Side-chain changes in a nanobody designed against CTC_01256

The target was the UPF0102 protein CTC_01256 from Clostridium tetani.

Target sequence: MNSYNKQIGNIGEAVAENYLIQNGYIILDRNFSCRVGEIDIIGKDGDIISFLEVKSRYGNLYGSPGESVNFAKQYKIYKTAQLYILKKKLNRFYFRFDVIEIIFNNYNDDYSIRLIKDAFQL

Starting nanobody (VHH), numbered sequentially along the chain: QLQLVESGGGLVQAGGSMRLSCAASGSIIGYTMGWHRQAPGKQRELVAAILYDVTYYDDSVKGRFTISRDNTKNTVYLQMNSLKVEDTAVYYCARYLPLSAEADYWGQGTQVTVSS

Every structure and every effect on binding reported here came from computation, and none was measured in an experiment.

The first mutant carried L97P in CDR3 of the nanobody, where Leu97 only grazed the target's Gln82. It ranked higher than the starting design and became the incumbent, the design on which further changes were made and against which they were judged. Pro97 made no more contact than the leucine had, but nearby in the loop Leu99 gained packing against target Phe95 and Leu122, and Ala101 against target Asn91. Proline restricts the backbone, so it probably helped by shaping the loop and positioning these neighbours.

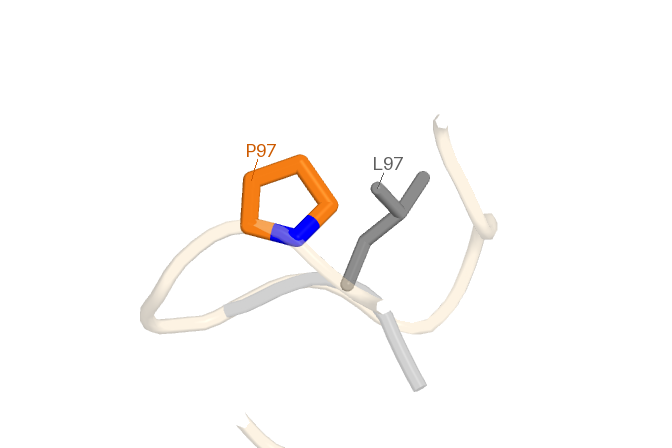
The L97P change, with the old side chain gray and the new one orange; target residues, blue in other close-ups, were too distant to be drawn. Throughout, dashed lines are the polar contacts of just the one model drawn; some don't hold up in repeat predictions, and the text doesn't count them.

The L99N change altered a CDR3 leucine that lay against target Tyr78, Ile85, Phe95, Phe97 and Leu122 and formed a backbone hydrogen bond to Gln82. This mutant was a poorer predicted binder than the incumbent. Asn99 merely brushed Tyr78, and the nanobody shifted, its Leu51 and Tyr52 losing some packing. New polar contacts, including a salt bridge from its Asp58 to target Lys89, apparently could not compensate for taking a hydrophobic side chain out of a largely nonpolar patch.

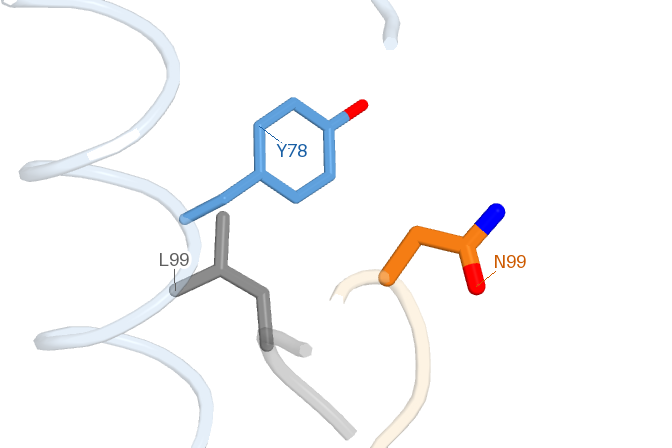
The L99N change beside target Tyr78, with the old binder laid onto the new pose.

Next along CDR3, Ser100 was hydrogen-bonded through its backbone to target Gln82. The S100R mutant ranked lower. Arg100 kept that bond, and the binder's Ala101 gained packing against target Ile85 and Lys89, so the contacts did not explain the decline. An added positive charge may have been unwelcome on this lysine-rich surface.

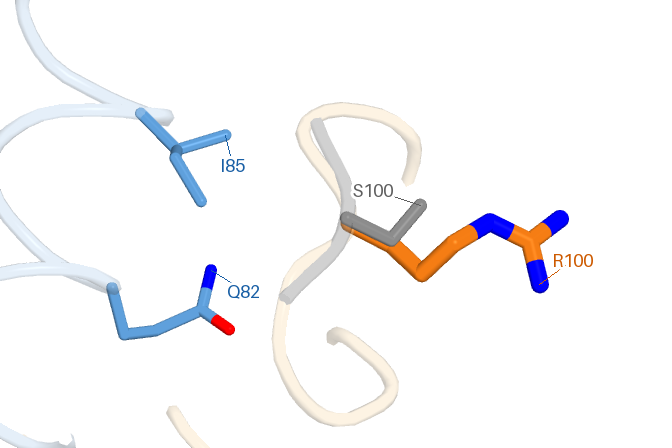
The S100R change with target Gln82 and Ile85.

In CDR2, Y56Q replaced a tyrosine that rested against Leu83 and Lys87 on the target's helix. The mutant ranked far lower, and the nanobody could no longer be placed reliably on the target. An aromatic ring offers a broad surface to leucine and to the hydrocarbon part of lysine, which a flexible, polar glutamine probably could not match.

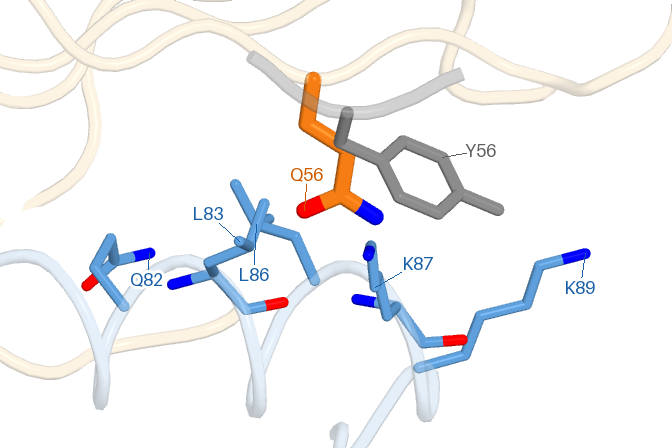
The Y56Q change with target Gln82, Leu83, Leu86, Lys87 and Lys89.

Thr32 in CDR1 made only light contact with target Gln82 and Leu86, and T32V exchanged its hydroxyl for a methyl group. The result was a far poorer predicted binder, with no dependable model of the complex. Such slight contacts did not account for so large an effect. Since the two side chains are similar in size and shape, the hydroxyl itself may have mattered beside the polar Gln82.

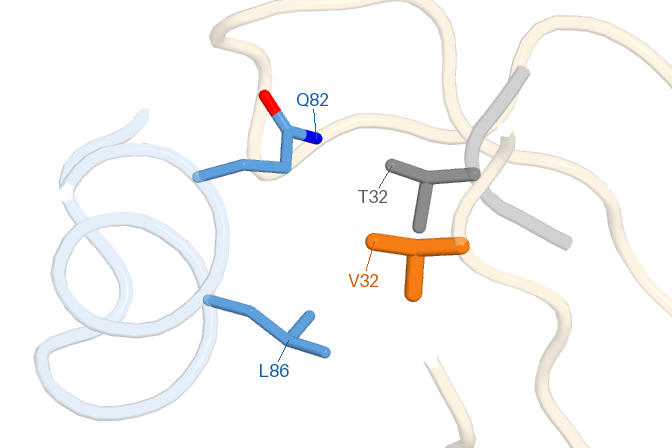
The T32V change near target Gln82 and Leu86.

The A101N mutant put an amide in place of a CDR3 alanine that touched target Asn91. It ranked below the incumbent. Asn101 formed hydrogen bonds to Asn91 and to the backbone of target Leu90, while the binder's Leu99 lost contact with target Leu122. Hydrogen bonds must compete with water, and these may have been worth less than the packing given up.

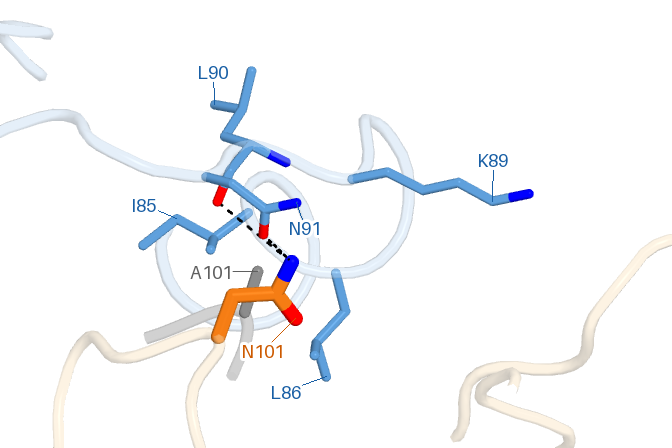
The A101N change with target Ile85, Leu86, Lys89, Leu90 and Asn91.

Val54 of CDR2, which sat against target Val36, Lys79 and Leu83, was changed in V54Y. This mutant was a far poorer predicted binder and gave no trustworthy placement on the target. The space between the target's loop and helix was probably too confined for a tyrosine ring.

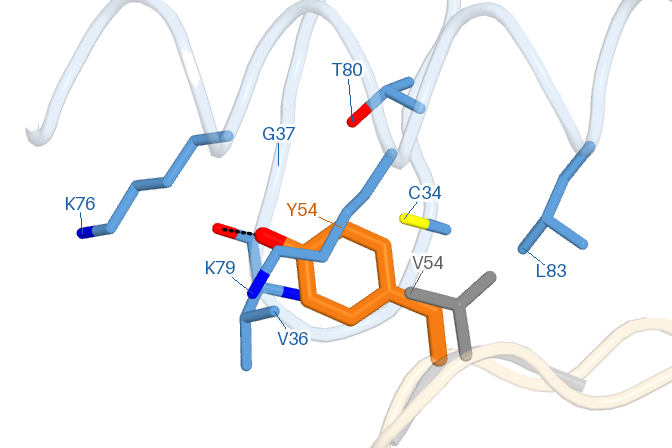
The V54Y change among target residues including Cys34, Val36, Lys79 and Leu83.

With Y52I, a branched aliphatic side chain replaced a CDR2 tyrosine lying against target Tyr75 and Lys79. The ranking was essentially unchanged, and the incumbent was retained. Ile52 touched the same residues, suggesting that this position supplied nonpolar packing that did not require an aromatic ring.

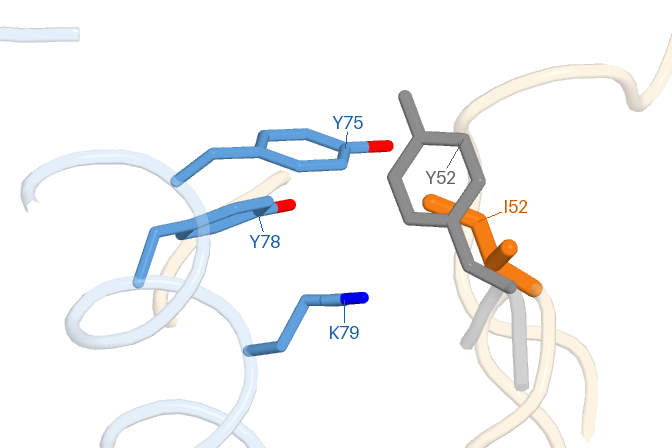
The Y52I change with target Tyr75, Tyr78 and Lys79.

The L99V change shortened the CDR3 leucine that reached target Tyr78, Ile85, Phe95, Phe97 and Leu122. The mutant ranked lower. Val99 kept the backbone bond to target Gln82 and most of the packing, but no longer met Leu122. Elsewhere in the binder, contacts around Thr32 and Leu51 were rearranged, and Asp53 lost its salt bridge to target Lys79. Hydrophobic character alone therefore seemed insufficient without leucine's reach.

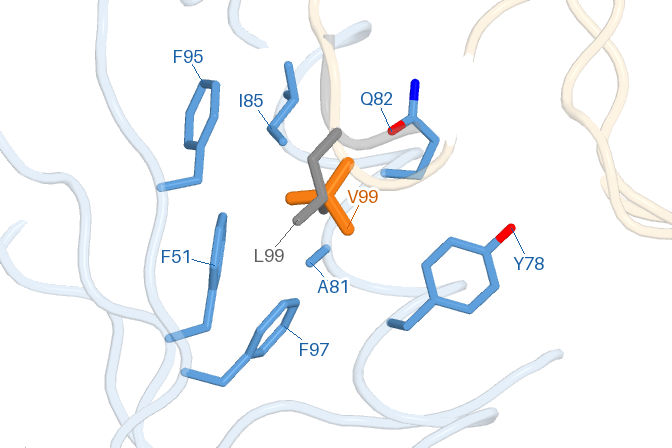
The L99V change among target residues including Tyr78, Ile85, Phe95 and Phe97.

In T32H, an imidazole ring took the place of the CDR1 threonine that skimmed target Gln82 and Leu86. This mutant ranked far below the incumbent, and its position on the target was uncertain. Histidine is polar but larger, whereas valine had preserved size but not polarity, so the site may have required both small size and a polar group.

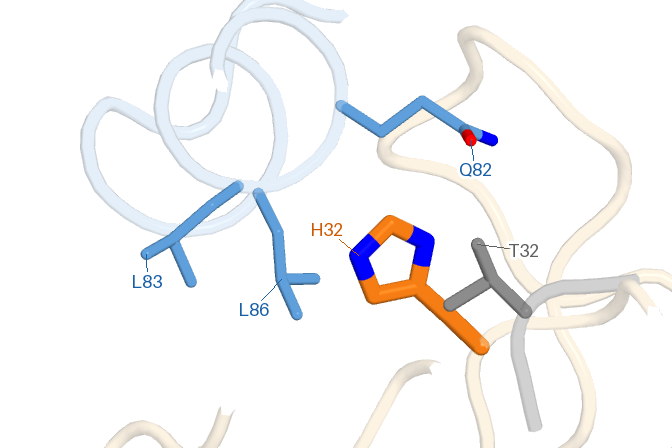
The T32H change with target Gln82, Leu83 and Leu86.

Pro98 in CDR3 leaned against target Tyr78. Replacing it in P98S produced a far poorer predicted binder, for which no reliable complex emerged. Serine offers less nonpolar surface to an aromatic ring and allows the backbone more freedom, and either difference could have contributed.

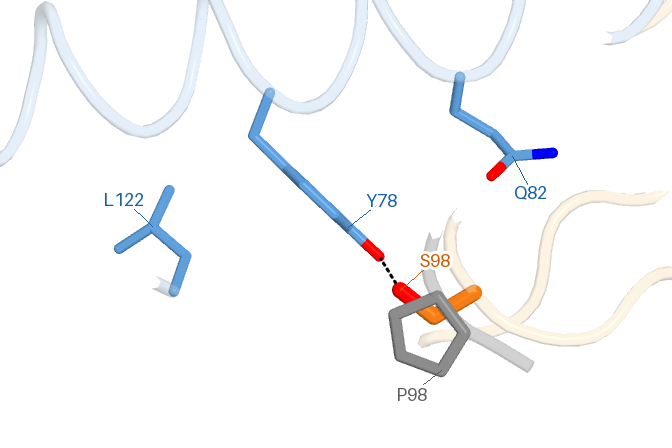
The P98S change with target Tyr78, Gln82 and Leu122.

The Y52W change enlarged the CDR2 aromatic residue that contacted target Tyr75 and Lys79. It ranked lower than the incumbent. Trp52 retained this packing and added a hydrogen bond to Tyr75, and the binder's Ala101 gained contact with target Ile85 and Lys89, so the contacts left the outcome unexplained. Given that isoleucine had been tolerated, the bulk of the indole was a possible cause.

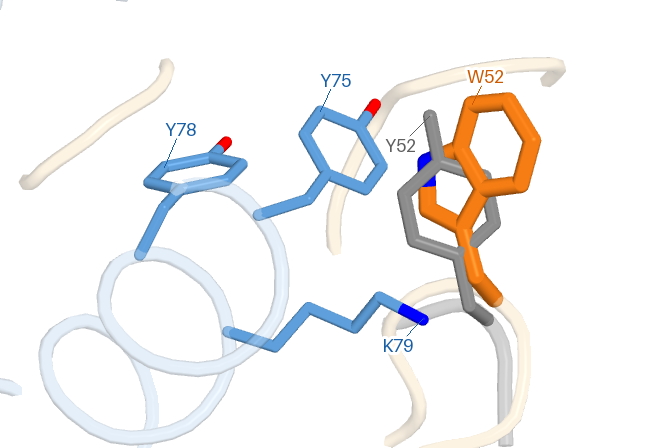
The Y52W change beside target Tyr75, Tyr78 and Lys79.

Near the start of CDR3, Tyr96 lay against target Leu86. The Y96R mutant ranked far lower, with no credible bound arrangement. A charged arginine was probably a poor partner for the leucine, and the nearby target Lys87 and Lys89 may have repelled it.

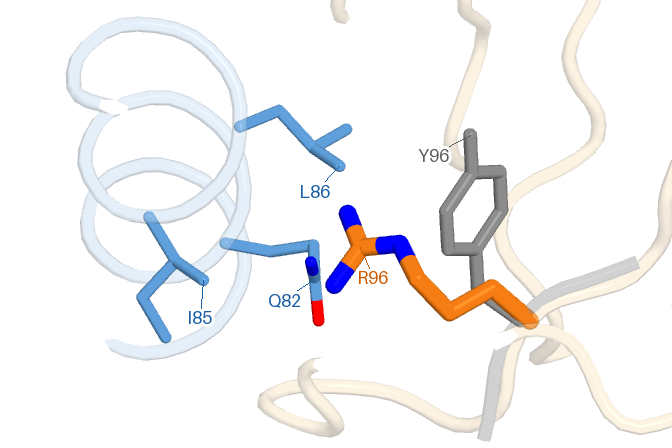
The Y96R change with target Gln82, Ile85 and Leu86, the mutant laid onto the earlier design's pose.

Asp53 of CDR2, the site of D53Y, formed a salt bridge with target Lys79 and a backbone hydrogen bond to target Arg35. The tyrosine mutant was a far poorer predicted binder and could not be positioned with confidence. Loss of the negative charge opposite Lys79 was the likeliest reason, although the added bulk could also have played a part.

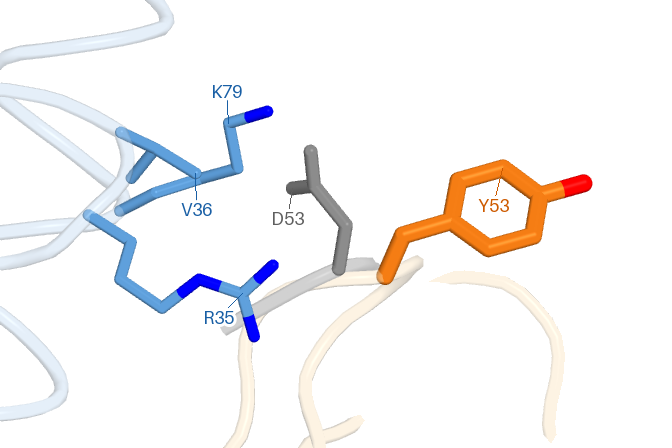
The D53Y change with target Arg35, Val36 and Lys79.

The P98Q mutant placed glutamine where the CDR3 proline met target Tyr78. It was a poorer predicted binder than the incumbent. Gln98 still touched Tyr78, but the binder's Leu99 lost target Leu122, and its Ala101 moved from target Asn91 to Ile85 and Lys89. Proline thus appeared to influence how the loop was seated, while glutamine's retained contact might explain why it cost less than serine.

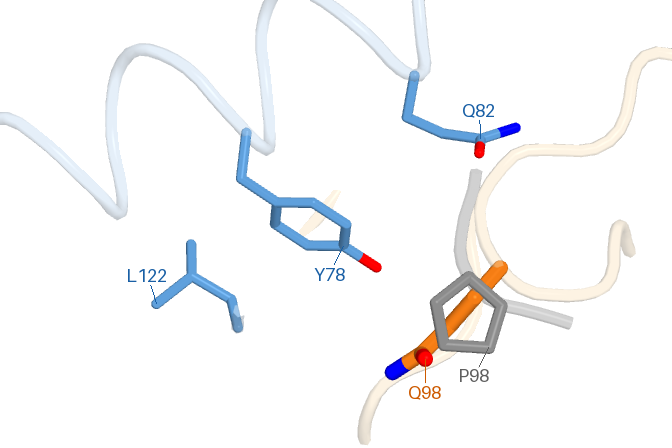
The P98Q change near target Tyr78, Gln82 and Leu122.

In L99P, proline replaced the CDR3 leucine that covered the target's patch around Ile85, Phe95 and Phe97 and bonded through its backbone to Gln82. The mutant ranked far lower, and no convincing complex was obtained. Proline lacks both leucine's length and a backbone NH, so it may have disrupted packing, hydrogen bonding and loop shape together.

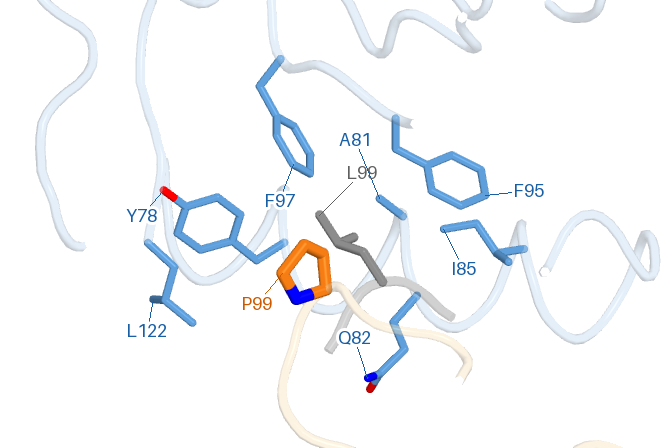
The L99P change among target residues including Tyr78, Gln82, Ile85, Phe95 and Phe97.

The V54A change trimmed the CDR2 valine in contact with target Val36, Lys79 and Leu83. This mutant ranked far higher and became the incumbent. Ala54 kept the same partners, and the binder's Ala101 gained contact with target Lys89, a difference too modest to explain the size of the gain. Taken with the tyrosine result, it suggested a tight site where a smaller side chain let the nanobody settle more comfortably.

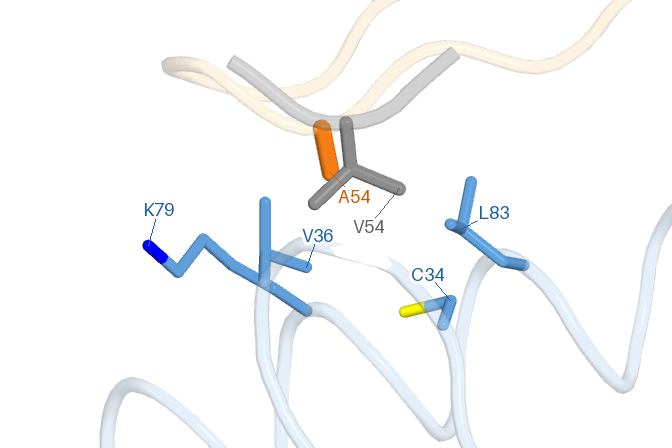
The V54A change with target Cys34, Val36, Lys79 and Leu83.

The best design overall carried L97P and V54A. It was a far better predicted binder than the starting nanobody, and its interface was modelled with moderate confidence.

Final sequence: QLQLVESGGGLVQAGGSMRLSCAASGSIIGYTMGWHRQAPGKQRELVAAILYDATYYDDSVKGRFTISRDNTKNTVYLQMNSLKVEDTAVYYCARYPPLSAEADYWGQGTQVTVSS

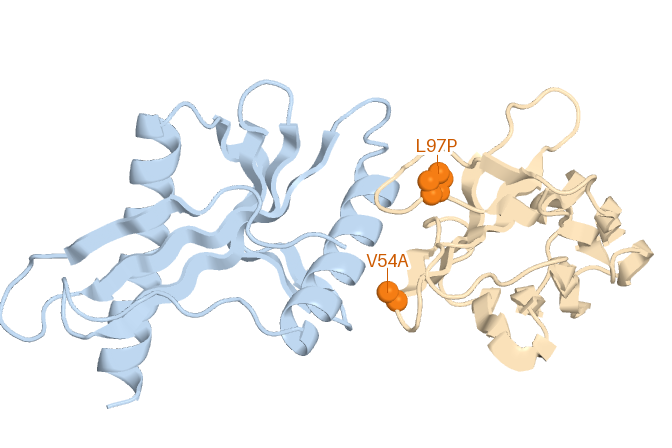
The whole final complex, with the target pale blue, the binder pale orange and the side chains changed by L97P and V54A as orange spheres.

The predictions favored a binder that covered the target's helix from Tyr75 to Lys87 with CDR2 and CDR3 and reached the adjoining Phe95, Phe97 and Leu122. In the binder's CDR3, this called for leucine at position 99, where polar, shorter or cyclic replacements all ranked lower. Prolines were preferred at 97 and 98, probably for loop shape, as were Tyr96 against target Leu86 and small residues at 100 and 101. In CDR2, the preferred residues were an acidic Asp53 facing target Lys79, a small Ala54 and an aromatic Tyr56, while position 52 accepted tyrosine or isoleucine. In CDR1, the small, polar Thr32 was favored despite its modest contacts. The changes to avoid were added bulk at binder positions 32, 52 and 54, arginine at 96 or 100, loss of the hydroxyl at 32 or the charge at 53, and the exchange of nonpolar packing for polar side chains, even when new hydrogen bonds appeared.